Scientist: The target is a DUF6957 domain-containing protein from Gammaproteobacteria.

Target sequence: MPGSPMPDEEALSYARKKFPFGNFCLVRDWLWLDIETTDAQRQALEKTQRQPALIYAHQVVFDSERRWDVGDFVRTSLLHQFSEGFHFRTLNSVYLLLGPGTRKPASADTISCLI

Starting minibinder: MPIYIDIEQGSSKNKKLHVILYVYDNDGDELLRVRYIGGTSFEVLRPEDPDDDVDEFLRELKERFEEAKDEEEFDEVLDLIKKDPLFLFDLYQF

Folding the sequences together gives this model.
């Protein structure tokens, strides 16, 4: 999947303008995991404004909330909304997906084993 | 009161496991946000003044994590939270 082609400095400037109150994180080397669910599980997530997907990223570029240091890995919370081709919004943050990444399915058990 | 939990994980400084746990109501409003670092600390990030139902849940959670005296016990408590891979915990059952 293509992410944003913006270099890091441009992406940070973009993020500060778009999200002036913070709650954004720039990431690279990301993996979009579609979590295999039953219909009942999917419906339960939808009632709580969530979709069965998350991002696993090997490189934090910048986190406005300083939860993560530059170069850290992160596993996000579940997807709320994806927009603009690179805005991975959760209920708590927007993860801005920089550069290309991979999208693939994963079982819930596989997700539970990831660090 | 039906609630659900969502988790973020990452590496903090010195490669310690860093987990942020978010608790939401059914309307998607954030009731509670807590941080766990390597089984050594439990820190409430939000709210400053929880309502009675959230406060009861928080007391139970704090008691379980405060009883954990080392990283192995903390990891076991965290594993209980992670065993629901979709984080659909019911407050009544916690």

All structures and binding outcomes here are predictions, with nothing measured.

What does I7M+E8K+K13P do to the starting binder?

Colleague: It is predicted to bind far worse, with no reliable placement. Glu8, in the binder's first strand, originally pairs with target Arg67 and hydrogen-bonds to Tyr95. Lysine may repel that arginine, though the accompanying swaps could contribute.

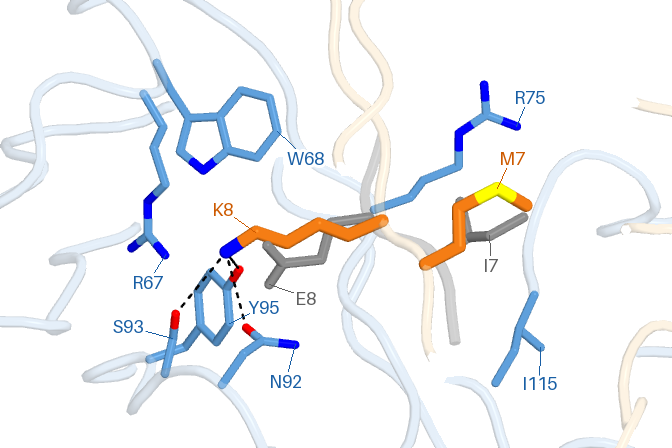
E8K and I7M near target Arg67, Trp68 and Tyr95, with old side chains gray, new ones orange and target residues blue. The close-ups each come from a single predicted structure, whose polar contacts are dashed; the description keeps to bonds found in a majority of the models.

Scientist: And E8W+P85K?

Colleague: Computed binding goes down sharply, and the pose is uncertain. Tryptophan replaces the acid with bulk, while the binder loses the loop proline that rests against target Ala108. Either could be responsible.

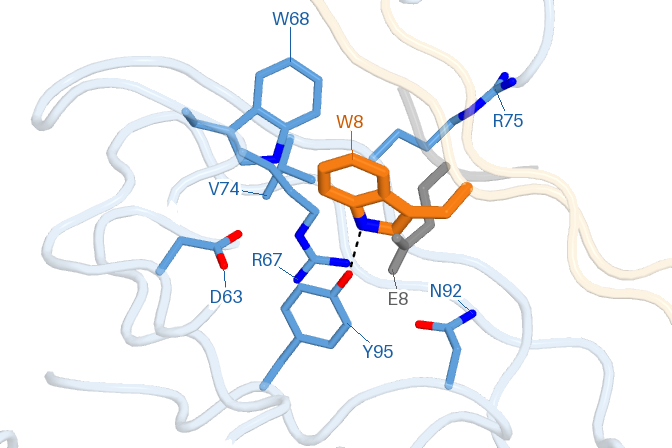
E8W near target Arg67, Trp68 and Tyr95.

Scientist: What about E8T+K13N?

Colleague: Predicted binding is about unchanged, so the start remains the incumbent, our best so far. Thr8 keeps contact with target Trp68 but loses the salt bridge. New hydrogen bonds, from the binder's Asn13 backbone to target Asp69 and binder Ser11 to target Asp72, may compensate.

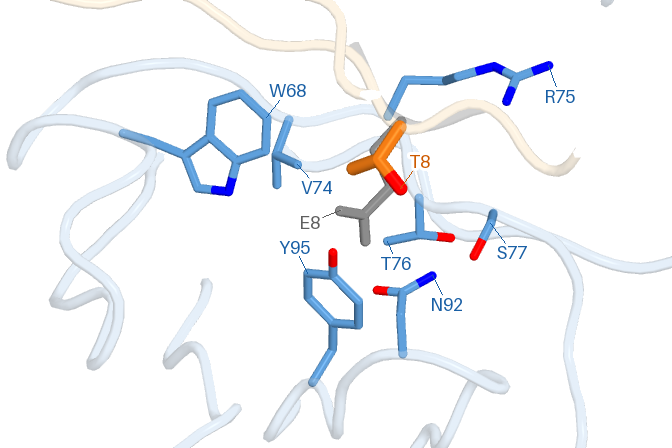
E8T near target Trp68, Ser77 and Tyr95.

Scientist: How does E8Q+H18Y+L88K fare?

Colleague: It is predicted to be very harmful, leaving no dependable pose. Glutamine removes the charge, and tyrosine enlarges binder His18, which sits against target Trp68 and bonds to Arg67's backbone. Since threonine is tolerated at position 8, charge loss alone seems insufficient.

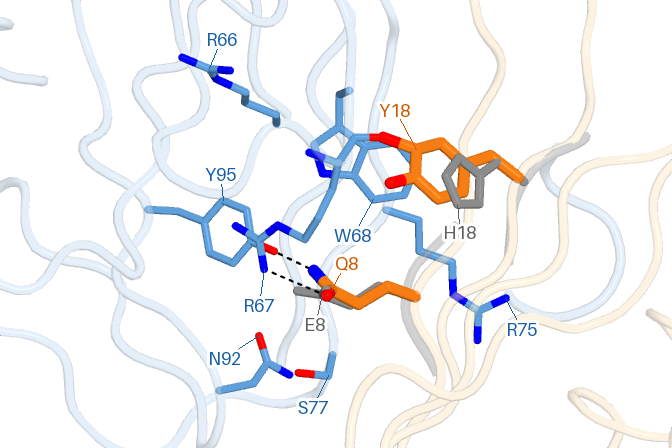
E8Q and H18Y near target Arg67 and Trp68.

Scientist: Take I20G+Y24F+F87D.

Colleague: This candidate is predicted to bind much worse and cannot be placed confidently. Glycine removes a second-strand side chain covering target Arg67 and Trp68, and may destabilize the sheet. The other swaps remove a hydroxyl near target Leu91 and put an acid in a hydrophobic loop.

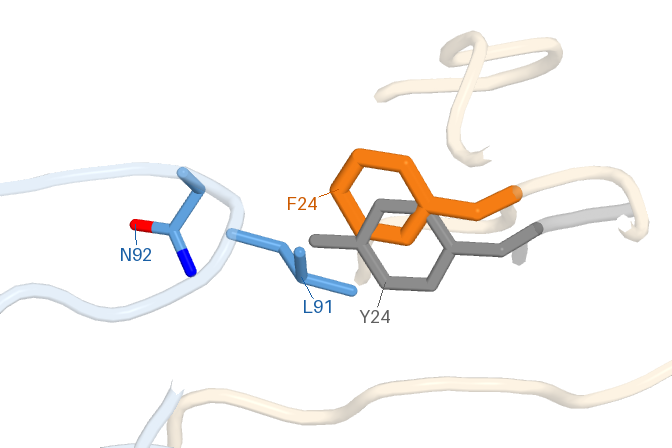
Y24F near target Leu91 and Asn92.

Scientist: What happens with G10M+L86Q+F87Y?

Colleague: Computed binding goes down, and the arrangement is unresolved. Methionine might crowd the spot where binder Gly10 grazes target Trp68 and Phe73. Glutamine also replaces a leucine lying against target Gln41 and Leu45.

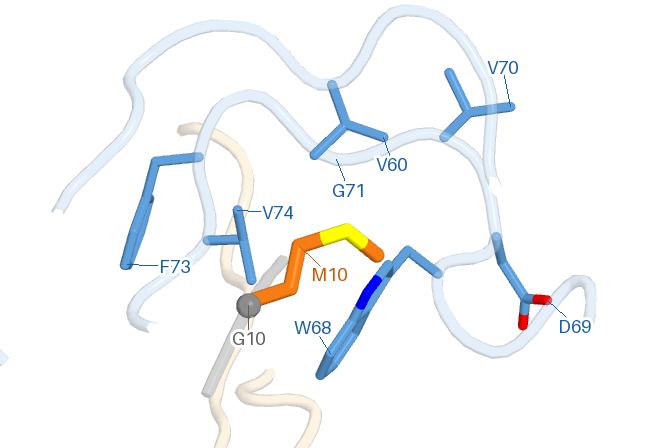
G10M near target Trp68, Phe73 and Val74.

Scientist: And Y4E+E8K+L17I?

Colleague: It is predicted to bind far worse, without a trustworthy pose. Lysine again replaces the partner of target Arg67, and the binder loses a ring contacting target Thr48, Arg50 and Leu91. Charge reversal is suspect, but isn't isolated.

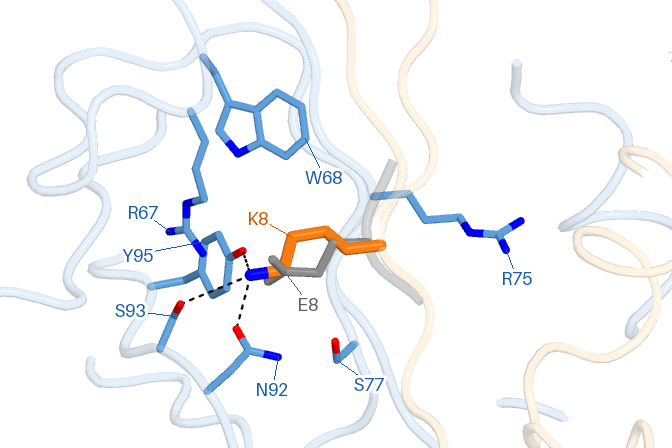
E8K near target Arg67, Trp68 and Tyr95.

Scientist: What about E8H+Y24E+K82R?

Colleague: Computed binding goes down steeply, with no clear docking position. Histidine may fit the acid's site poorly, and glutamate is an unlikely substitute for tyrosine against target Leu91. Binder Lys82 has little contact to lose.

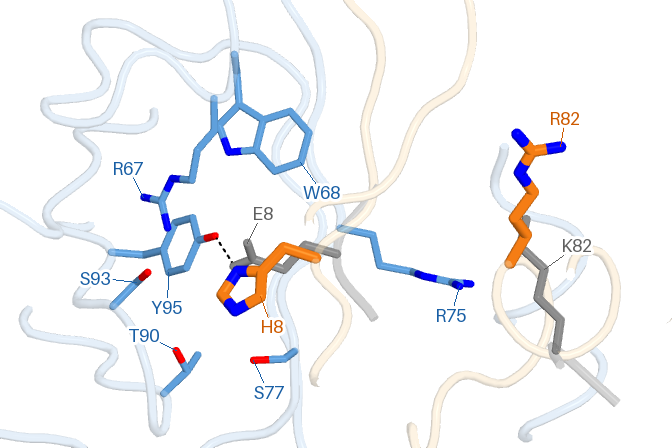
E8H and K82R with target Arg67, Trp68 and Arg75.

Scientist: How about E8D+L31R?

Colleague: It is predicted to bind better and becomes the incumbent. Asp8 lacks the Arg67 salt bridge here, but hydrogen-bonds to target Ser77, Asn92 and Tyr95. Binder Asp6 also gains bonds to Ser77 and Asn92. The shorter acid plausibly suits this polar site, although Arg31, which makes no lasting contact, could act indirectly.

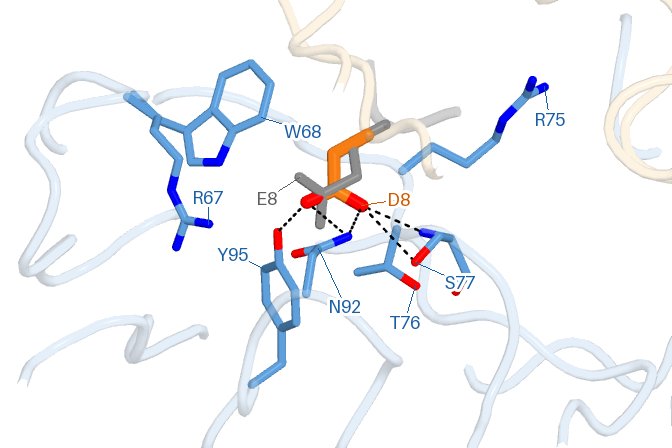
E8D near target Ser77, Asn92 and Tyr95.

Scientist: From there, D6M+H18F+D84K?

Colleague: That is predicted to be very harmful, and the pose becomes unreliable. Methionine cannot reproduce binder Asp6's hydrogen bonds to target Ser77 and Asn92. That is a plausible cause, though the ring beside target Trp68 changes too.

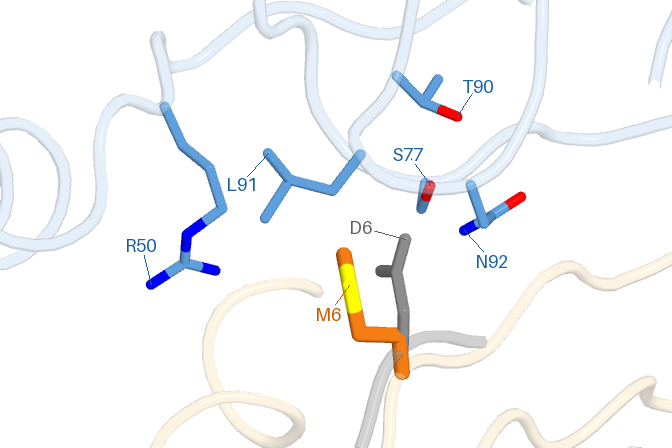
D6M near target Arg50, Ser77 and Asn92.

Scientist: What does I7L+K83Y do?

Colleague: The candidate is predicted to bind worse. Leu7, like isoleucine, only brushes the target. Tyr83, on the binder's second helix, reaches target Ile35, Leu54 and Ile111, but binder Pro85 loses target Ala108 and Ile111. The new ring may displace an existing fit.

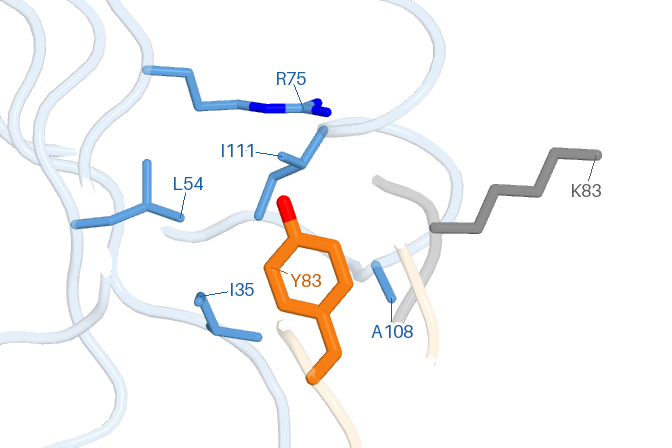
K83Y near target Ile35, Leu54 and Ile111, with the old binder overlaid on the new pose.

Scientist: And Q9I+K15G+L91F?

Colleague: Computed binding goes up, making this the incumbent. Ile9 keeps the backbone pairing with target Arg75 and trades glutamine's side-chain bond for hydrophobic contact with target Ile115. Gly15 gives up a salt bridge to target Asp69, and binder Phe91 has no lasting contact. Isoleucine, which suits strands, is the likeliest contributor, but isn't tested alone.

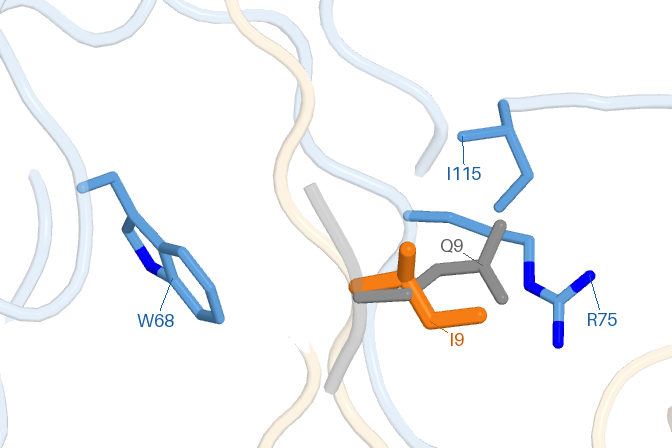
Q9I near target Trp68, Arg75 and Ile115.

Scientist: What about R33K by itself?

Colleague: It is predicted to be helpful and joins the incumbent. Arg33, in the binder's third strand, bonds to target Asn23 but sits near positively charged Arg67. Lysine just grazes target Glu65, perhaps easing repulsion. Binder Asp8 also regains a bond to target Asn92 that the previous incumbent lacks.

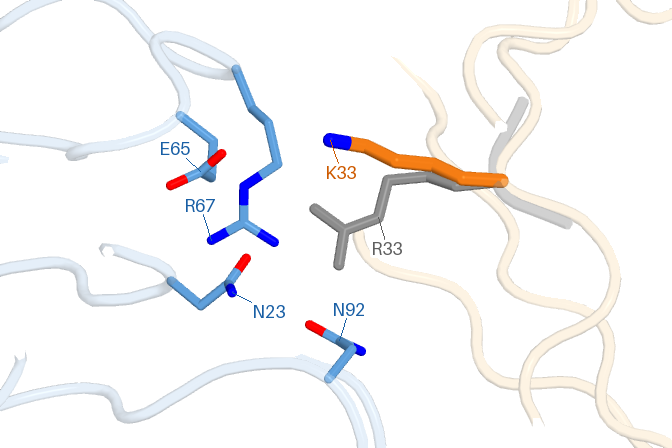
R33K near target Asn23, Glu65 and Arg67.

Scientist: How does S11R+L88P+Y92I fare?

Colleague: It is predicted to bind much worse. Arg11 keeps the backbone pairing with target Phe73 but loses serine's additional bond and close fit there. In the binder's tail, Pro88 loses target Gln41 and Leu45, and Ile92 loses target Thr48.

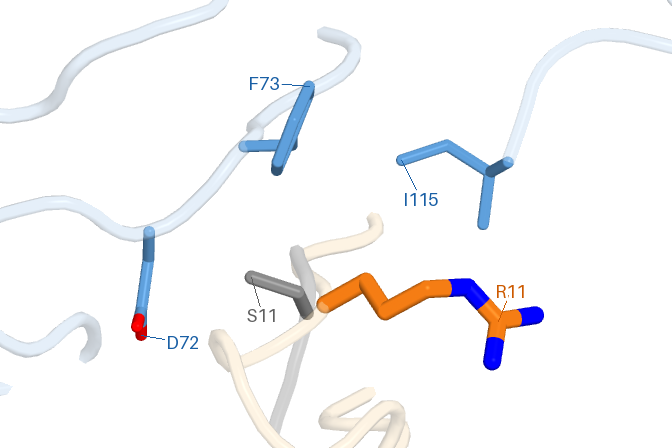
S11R near target Asp72, Phe73 and Ile115.

Scientist: And S11R alone?

Colleague: Computed binding goes down sharply, so this swap suffices. Arginine reaches target Ile115, but the snug contact with Phe73 disappears, as do backbone bonds from binder Ile81 and Lys82 to target Arg75. Small serine apparently fits this strand end better.

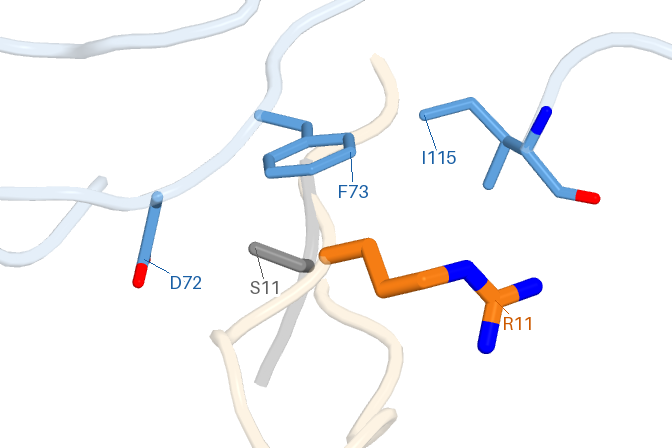
S11R alone near target Asp72, Phe73 and Ile115.

Scientist: What happens with K33S+F94V?

Colleague: The pair is predicted to be very harmful. Ser33 has no lasting contact, and valine loses the terminal phenylalanine's hold on target Gln43 and Ala44. Serine would also relieve repulsion at position 33, so either lysine offers something more or the lost ring dominates.

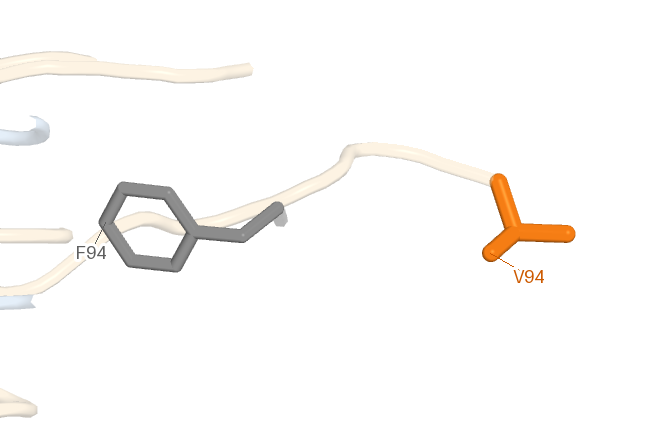
F94V with the old binder overlaid on the new pose and no target residue near enough to draw.

Scientist: Take S11R+H18K+F89I.

Colleague: This is predicted to bind far worse. Lys18 stays against target Trp68 and adds salt bridges to Asp69 and Asp72, while Ile89 remains out of contact. Those bridges don't offset Arg11, which again loses serine's fit against target Phe73.

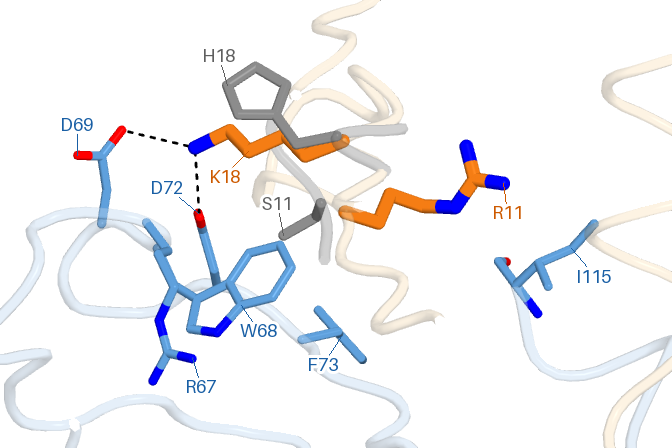
S11R and H18K near target Trp68, Asp69, Asp72 and Phe73.

Scientist: And K13L+L88D+F94Y?

Colleague: Computed binding goes down a long way. Leu13's backbone bonds to target Asp69, but Asp88 loses target Gln41 and Leu45, and Tyr94 loses Gln43 and Ala44. The more polar tail probably lies less well along that helix.

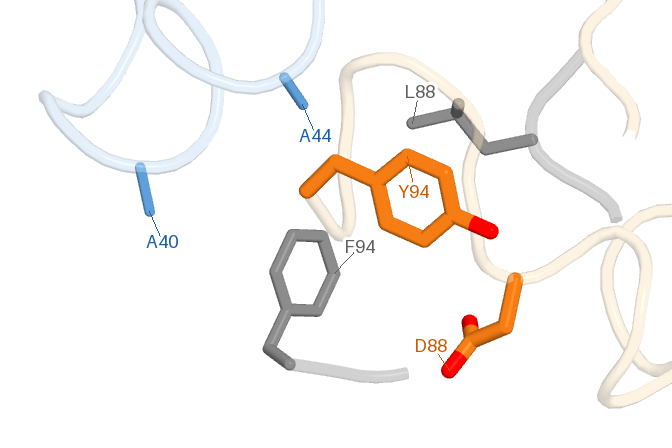
F94Y and L88D with target Ala40 and Ala44, the old binder overlaid on the new pose.

Scientist: Which design comes out best overall?

Colleague: The one carrying E8D+Q9I+K15G+L31R+R33K+L91F. It is predicted to bind far better than the start, with a confidently modelled interface.

Final sequence: MPIYIDIDIGSSKNGKLHVILYVYDNDGDERLKVRYIGGTSFEVLRPEDPDDDVDEFLRELKERFEEAKDEEEFDEVLDLIKKDPLFLFDFYQF

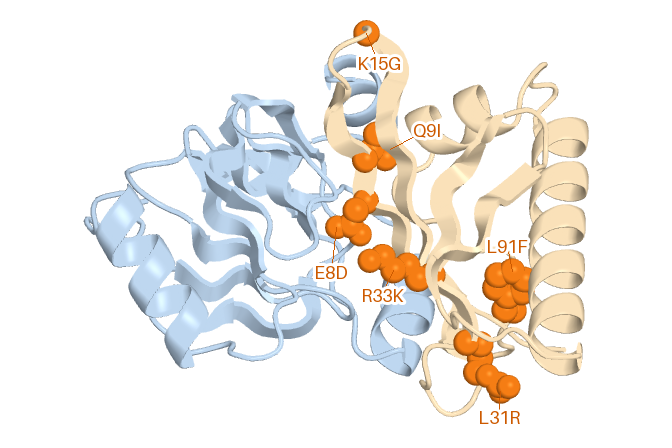
The final complex, with the target pale blue, the binder pale orange and changed side chains as orange spheres.

Scientist: So what does this target want?

Colleague: The predictions favor a binder strand whose backbone at positions 7, 9 and 11 pairs with target Ser77, Arg75 and Phe73. Along it, they favor Asp6 beside target Arg50, and short, acidic Asp8 bonding to target Ser77, Asn92 and Tyr95, with the Arg67 salt bridge present in the final model. Position 9 suits a hydrophobic side chain facing target Ile115, and position 11 a small serine.

Binder His18 and Ile20 cover target Trp68, while Tyr22 and Tyr24 meet target Asn92 and Leu91. Lysine is preferred to arginine at position 33. In the tail, the predictions favor keeping nonpolar Pro85, Leu86, Leu88 and Phe94 against the target surface around Ile35, Leu45 and Ala44.

The clearest thing to avoid is arginine at position 11. Combined swaps also argue, less directly, against positive or bulky residues at position 8, losing the acid at 6, and shrinking the tail's contact residues or making them polar.